The target was a TIGR02301 family protein from Pseudomonadota.

Target sequence: MLKKILLVLTMISALPAAAQDDYESRRAALTGLAGIFGELHHIRRLCEPDREGDIWRDRMKRLIDLEQPSFDLRDEMVGSFNDGYASAQSRYAYCDRDAEDYAAARALTGEALVSNLTASLYEEERGVDDDSVNVVRGDEVQ

Starting minibinder sequence: DDEEELDEEVQSVSAAEIAKLSPKERRRFRIKLLKVFFFNFERIVDKSPLGKNSEVKERLKRRRAVVQ

Predicted starting complex, target first:
Amino acid sequence: MLKKILLVLTMISALPAAAQDDYESRRAALTGLAGIFGELHHIRRLCEPDREGDIWRDRMKRLIDLEQPSFDLRDEMVGSFNDGYASAQSRYAYCDRDAEDYAAARALTGEALVSNLTASLYEEERGVDDDSVNVVRGDEVQ
Amino acid sequence: DDEEELDEEVQSVSAAEIAKLSPKERRRFRIKLLKVFFFNFERIVDKSPLGKNSEVKERLKRRRAVVQ
């Protein structure tokens, strides 16, 4: 069967090196977050079922909805989530100290990833947006 | 500011409404979502022994400033 899939494959021209590095860093951060959400979806359902039973899966859905990733990145993120869930499930059957300590360490890593992604978005906002509040200082002399 | 208010604001936007957002509006919602993530993670860390470590507290303070 001739699947014409190869005709549309990757004619990705060389992106500028700086743009490629930013994109790769963003992919890594999003994939890392997805993995942590998967791990926490299991562990926090064990430890805080009433408060956090659905929260981490719901966070994953909203992340994808708002990031609108490419098919390849979306597949990578979903795979990372599922791998994190399965890994945590294999290691932690119930909420004990080891499970809570692991979740806290992963949450700390998650904060780093969130901080990096947020800084990148603020940088993007400053580069492309005309924010009238910021313009007050940057008078016409610019 | 308030985790619950921010979470409700982000959750109130449907997938169909997200598809109609301008780039500036979508970026604003992405930032709000990341703030929600930060609060969710911070709560877990704060309730753990890690949250009492002074080096961890300083890292969280710096990261919180970035997210603000």

All structures and outcomes here were computed, and none was confirmed by experiment.

The first variant changed binder Phe41 to Lys in helix 3, where the ring had nestled among target residues including Leu33, Phe37, Trp56 and Val114. This was predicted to weaken binding greatly, so the starting design remained the incumbent, the best so far and the basis for the next variant. The binder could not be placed reliably, probably because burying a charge in this hydrophobic pocket is costly.

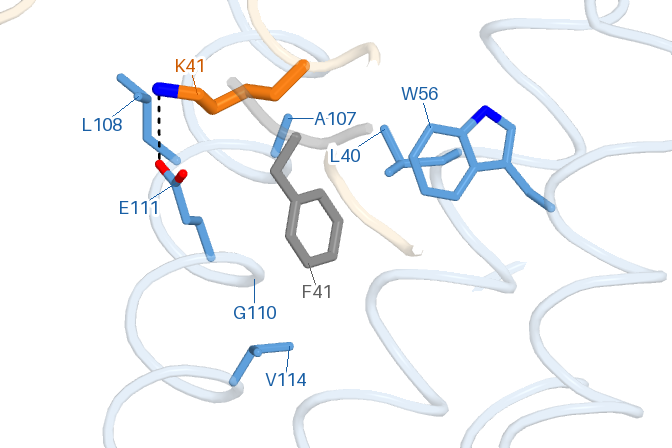
Phe41 to Lys, with the old side chain gray, the new one orange, and target residues including Trp56 and Val114 blue. Each close-up shows one of several predicted models, with close polar atoms joined by dashes; only those that persist from model to model count as bonds in the text.

Binder Val67 to Asn altered a helix 4 residue that made a backbone hydrogen bond with target Tyr122. The variant was a poorer predicted binder. Asn67 only grazed target Thr118, and binder Arg27 lost its salt bridge to target Glu124, suggesting a disturbance beyond the substituted site.

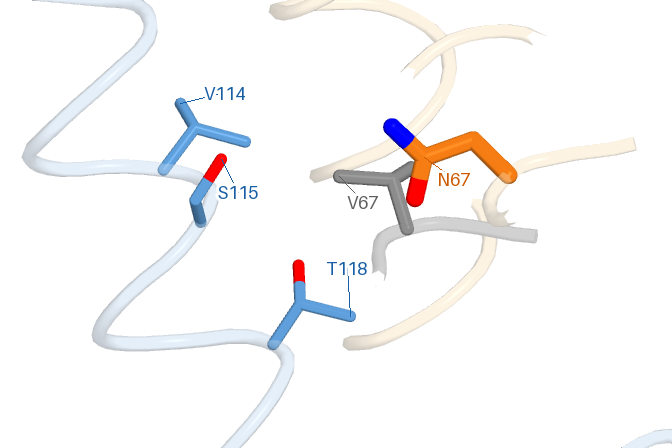
Val67 to Asn, beside target Val114, Ser115 and Thr118.

The next variant combined binder Arg30 to Asp, Leu60 to Tyr and Arg63 to Ile. Arg30 had formed a salt bridge with target Glu67, while the other two met target Leu108 and Glu111. It was expected to be a much weaker binder. Asp30 retained only target Leu66, and Tyr60 and Ile63 only target Glu111. Repulsion between Asp30 and target Glu67 may have contributed, although no substitution was isolated.

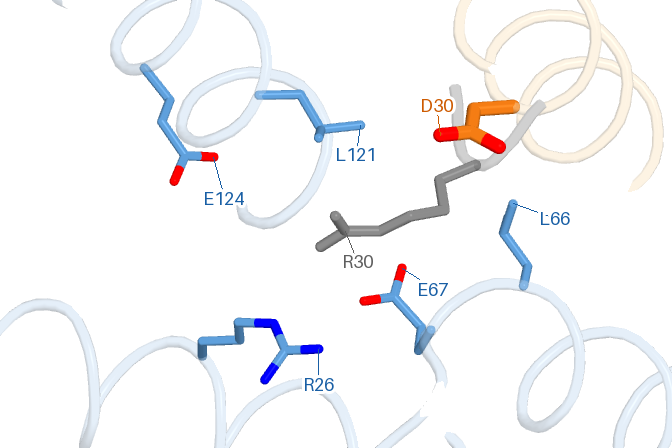
Arg30 to Asp, with target Leu66, Glu67 and Leu121.

Binder Val10 to Gln, Arg30 to Val and Asn40 to Ala replaced residues making polar contacts with target Arg62, Glu67 and Arg59, respectively. Predicted binding was essentially unchanged. Gln10 kept the backbone hydrogen bond, while Val30 and Ala40 lost their polar contacts but retained some packing. New salt bridges from binder Glu3 to target Arg51 and Arg59 may have compensated.

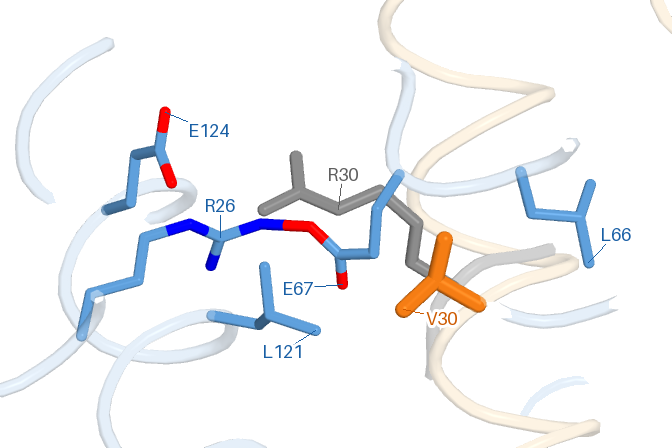
Arg30 to Val, with target Leu66, Glu67 and Leu121.

Binder Phe37 to Trp, Phe41 to Gln and Leu60 to Ile came together. Both phenylalanines had contacted target Leu33, Phe37 and Val114, and the leucine had lain against target Leu108 and Glu111. The result was a far poorer predicted binder. No dependable arrangement emerged, perhaps because the hydrophobic patch could not accept added bulk and polarity together.

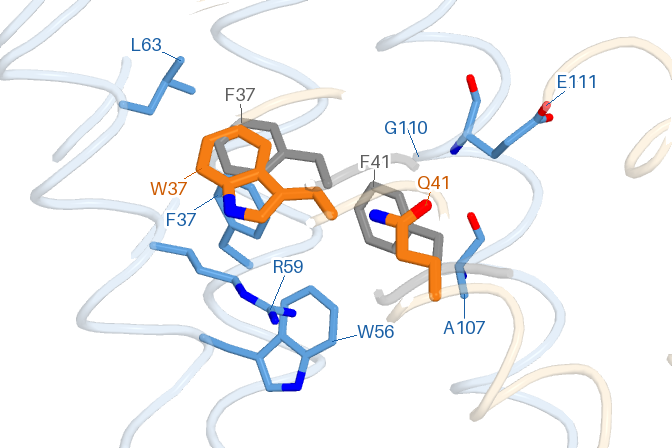
Phe41 to Gln and Phe37 to Trp, near target Phe37, Trp56 and Leu63.

Another variant carried binder Leu33 to Met, Phe38 to Glu and Val66 to Asn. The leucine had touched target Arg62, Leu63 and Leu66, the phenylalanine target Glu111 and Val114, and the valine target Ser115 and Ala119. The combination was predicted to weaken binding. Met33 preserved its contacts, but Glu38 and Asn66 largely disengaged, suggesting that polar groups replaced the nonpolar packing poorly.

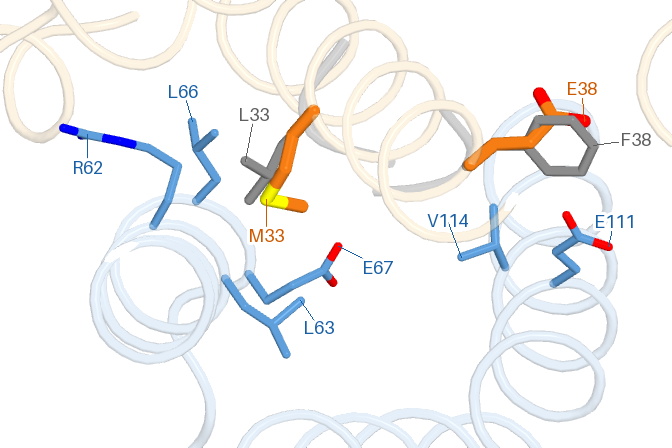
Leu33 to Met and Phe38 to Glu, with target Leu63, Leu66, Glu111 and Val114.

Binder Glu42 to Lys reversed the charge of a helix 3 residue that made a backbone hydrogen bond with target Glu111. This variant was expected to be a weaker binder. Despite its complementary charge, Lys42 scarcely reached the glutamate, and binder Phe38 and Leu60 lost some packing. Opposite charges apparently needed suitable geometry to help.

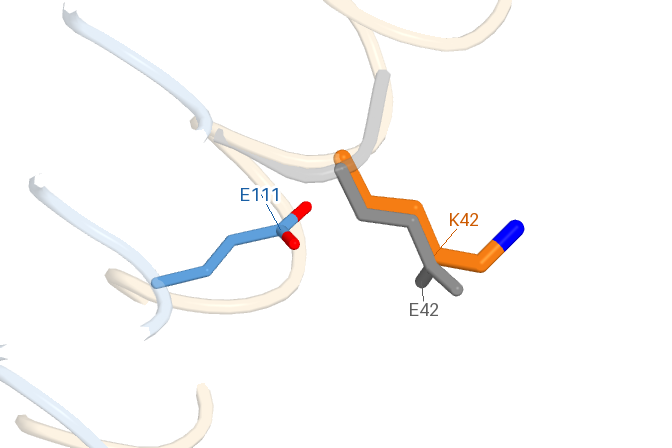
Glu42 to Lys, beside target Glu111.

In helix 4, binder Val56 to Phe enlarged a side chain resting on target Leu108. The substitution was predicted to weaken binding. Phe56 still touched that leucine, but binder Leu60 lost its packing against target Leu108 and Glu111, as though the ring had propped the helix away.

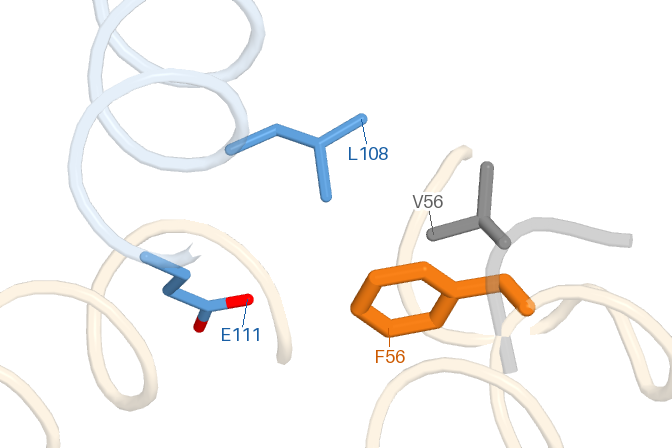
Val56 to Phe, with target Leu108 and Glu111.

Binder Lys35 to Arg, Phe41 to Trp and Arg59 to Glu altered the pocket residue and two that only brushed target Tyr122 and Leu108. This was a much poorer predicted binder. Its position on the target was uncertain. Tryptophan may have been too large for the pocket, though the other substitutions could also have mattered.

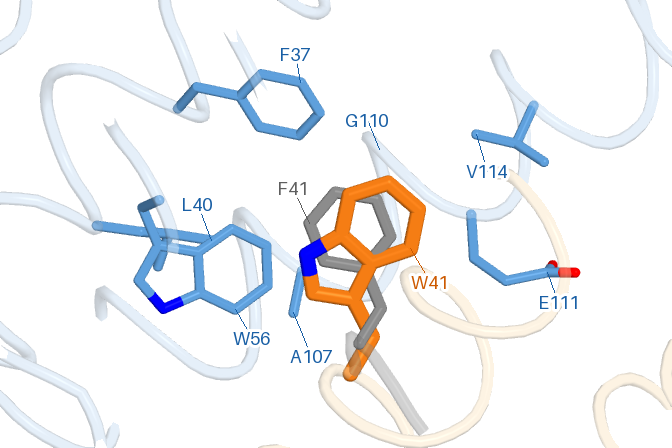
Phe41 to Trp, among target Phe37, Leu40 and Trp56.

Binder Leu60 to Ala shortened a helix 4 side chain lying against target Leu108 and Glu111. Predicted binding stayed about the same. Ala60 made only glancing contact with target Glu111, implying that the leucine's packing was dispensable and that its loss alone did not explain the Phe56 result.

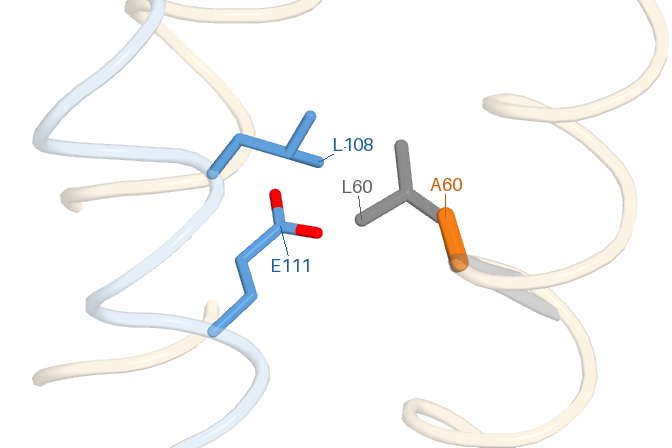
Leu60 to Ala, with target Leu108 and Glu111.

Binder Phe41 to Met exchanged the ring in the hydrophobic pocket for a flexible chain. The variant was expected to be a comparable binder. Met41 kept target Trp56, Ala107 and Val114 but no longer reached target Leu33, Ile36, Phe37 or Leu40. A suitably sized nonpolar group seemed sufficient, even without aromaticity.

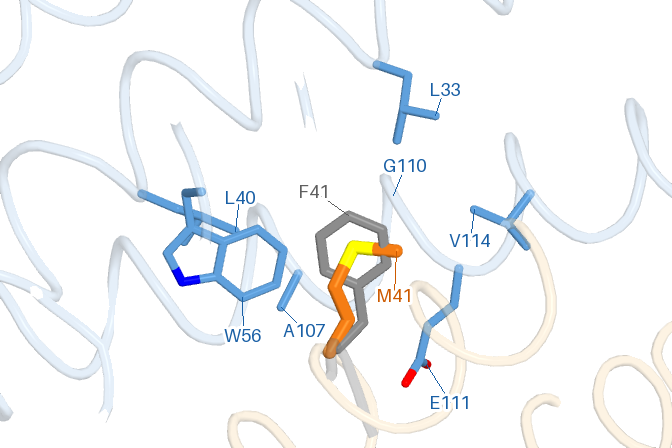
Phe41 to Met, among target Trp56, Ala107 and Val114.

Binder Arg63 to Leu replaced a helix 4 residue that hydrogen-bonded to the backbone of target Leu108 and leaned on target Glu111, Ala112 and Ser115. It was predicted to strengthen binding, and the variant became the incumbent. The leucine kept that packing and made a backbone hydrogen bond with target Ser115, which binder Val67 now also touched. A compact nonpolar side chain may have seated the helix better.

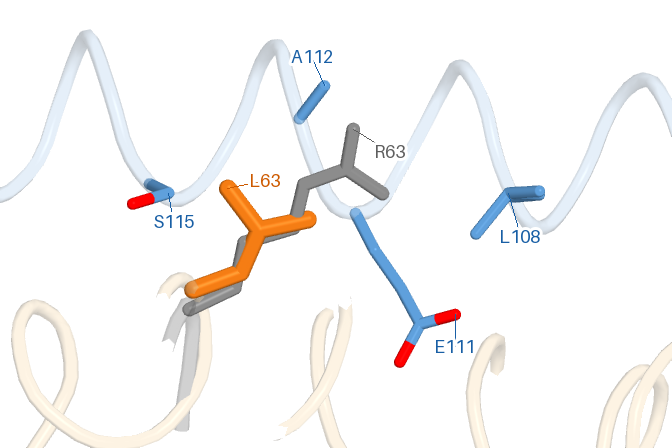
Arg63 to Leu, with target Glu111, Ala112 and Ser115.

On this background came binder Arg27 to Ile, Phe41 to Leu and Arg59 to Leu. The first had contacted target Leu121, Glu124 and Glu125, the second filled the pocket, and the third skimmed target Leu108 and Ala112. Predicted binding hardly changed, and the incumbent stayed. Ile27 kept the same neighbors, while Leu41 reached less of the pocket, a loss perhaps offset by binder Ile44 meeting target Leu40.

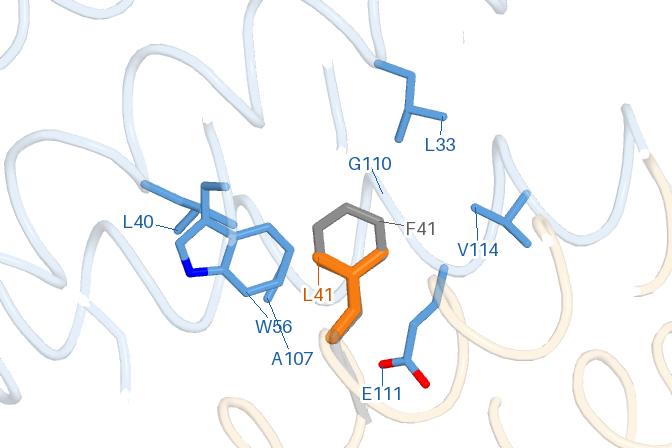
Phe41 to Leu, among target Leu40, Trp56 and Ala107.

Binder Asn40 to Gln lengthened a helix 3 side chain that touched target Trp56 and hydrogen-bonded to target Arg59. The variant was a similar predicted binder. Both interactions survived, presumably because the longer chain could still position its amide.

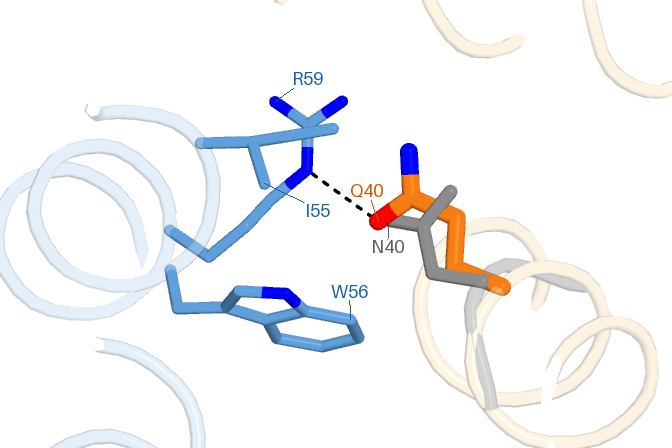
Asn40 to Gln, beside target Trp56 and Arg59.

In helix 2, binder Ala19 to Gln changed a residue just within reach of target Gln68. No appreciable effect on binding was predicted. The new side chain was equally marginal, consistent with a position at the rim of the interface.

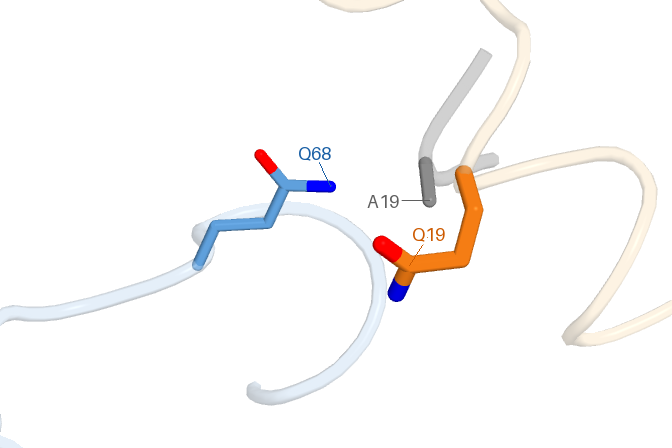
Ala19 to Gln, near target Gln68.

Binder Ala19 to Lys, Phe38 to Trp and Phe41 to Leu changed that rim position, the ring against target Glu111 and Val114, and the pocket residue. The variant was expected to be a stronger binder, and all three substitutions were carried forward. Lys19 remained peripheral, Trp38 kept the same partners, and Leu41 touched target Trp56, Ala107, Gly110 and Glu111. Binder Ile44 gained target Leu40, and binder Glu3 formed a salt bridge with target Arg59. These additions may have helped, but no single substitution could be credited.

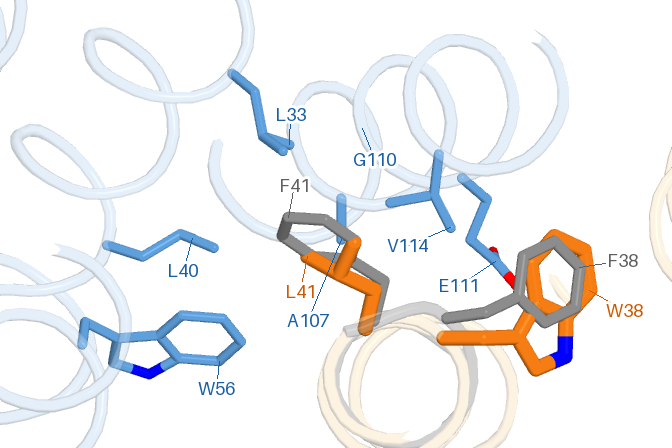
Phe41 to Leu and Phe38 to Trp, with target Trp56, Glu111 and Val114.

The new incumbent received binder Phe29 to Tyr, Leu34 to Phe and Glu42 to Arg. Phe29 had touched target Leu66, the leucine target Val114, Leu117 and Thr118, and the glutamate had sat near target Glu111. Together they were predicted to weaken binding sharply. Tyr29 kept its contact and Arg42 made a backbone hydrogen bond with target Glu111, but Phe34 shifted toward target Leu63 and Leu121, and binder Trp38 lost target Val114. Crowding along helix 3 was one possible cause.

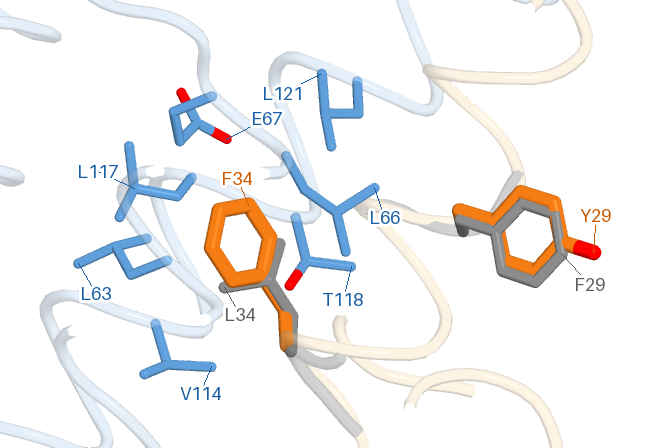
Leu34 to Phe and Phe29 to Tyr, with target Leu66, Leu117 and Leu121.

Binder Arg30 to Leu, Arg43 to Phe and Leu50 to Phe replaced the partner of target Glu67, a charge near target Arg51, and a loop residue on target Ala104 and Leu108. The variant was a poorer predicted binder. All three new side chains packed against the target, but salt bridges to target Glu67 and Glu124 disappeared, possibly outweighing any relief of charge repulsion.

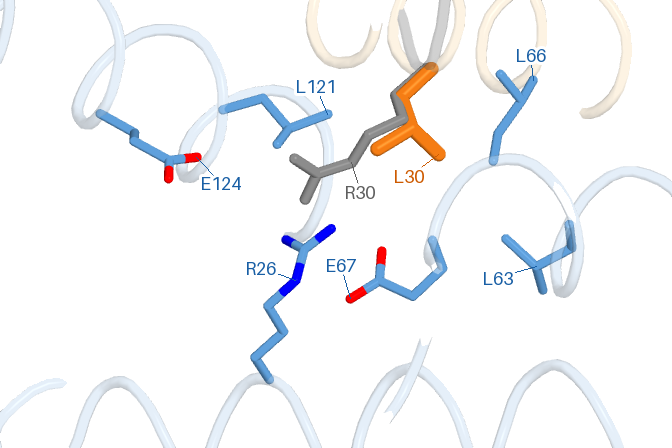
Arg30 to Leu, with target Glu67, Leu121 and Glu124.

Binder Trp38 to Phe restored the original ring where tryptophan had met target Glu111 and Val114. It was expected to be about as strong a binder, and the incumbent was retained. Both contacts persisted, suggesting that tryptophan was not essential to the earlier gain.

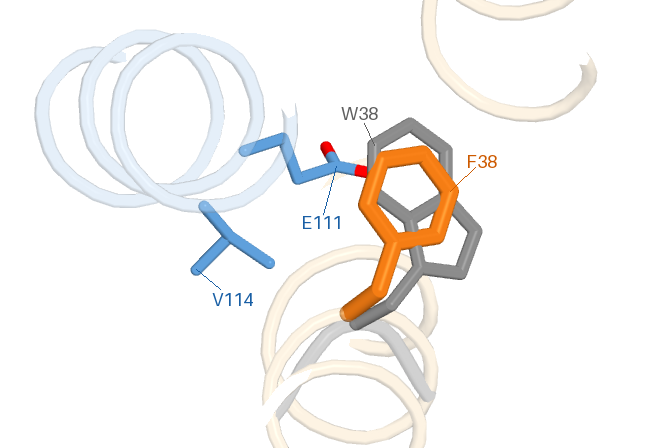
Trp38 to Phe, beside target Glu111 and Val114.

The best design overall, a better predicted binder than the start, carried Ala19 to Lys, Phe38 to Trp, Phe41 to Leu and Arg63 to Leu.

Final sequence: DDEEELDEEVQSVSAAEIKKLSPKERRRFRIKLLKVFWFNLERIVDKSPLGKNSEVKERLKRLRAVVQ

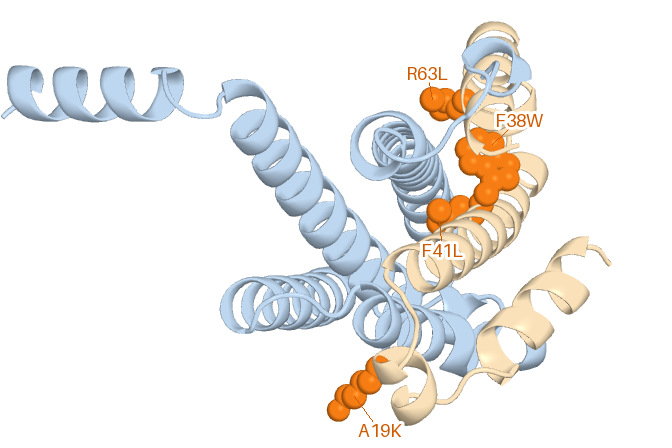
The final complex, with the target pale blue, the binder pale orange and the substituted side chains as orange spheres.

The predictions favored a binder whose helix 3 laid a nonpolar face, including Leu33, Leu34, Phe37 and Ile44, against the target. Binder position 41 suited Phe, Met or Leu, and position 38 either Phe or Trp. In helix 4, they favored valines at 56 and 67 and leucine at 63, the only substitution to improve predicted binding alone. Positions 19, 40 and 60 tolerated some change. Around this core, the best design paired binder Glu3 and Asp7 with target Arg59, and binder Arg27 and Arg30 with target Glu124 and Glu67, respectively. The predictions disfavored lysine at binder position 41 or 42, phenylalanine at 56 and asparagine at 67. Less certainly, because they appeared only in combinations, acids at 30 or 38, glutamine at 41 and larger rings at 34, 37 or 41 were also best avoided.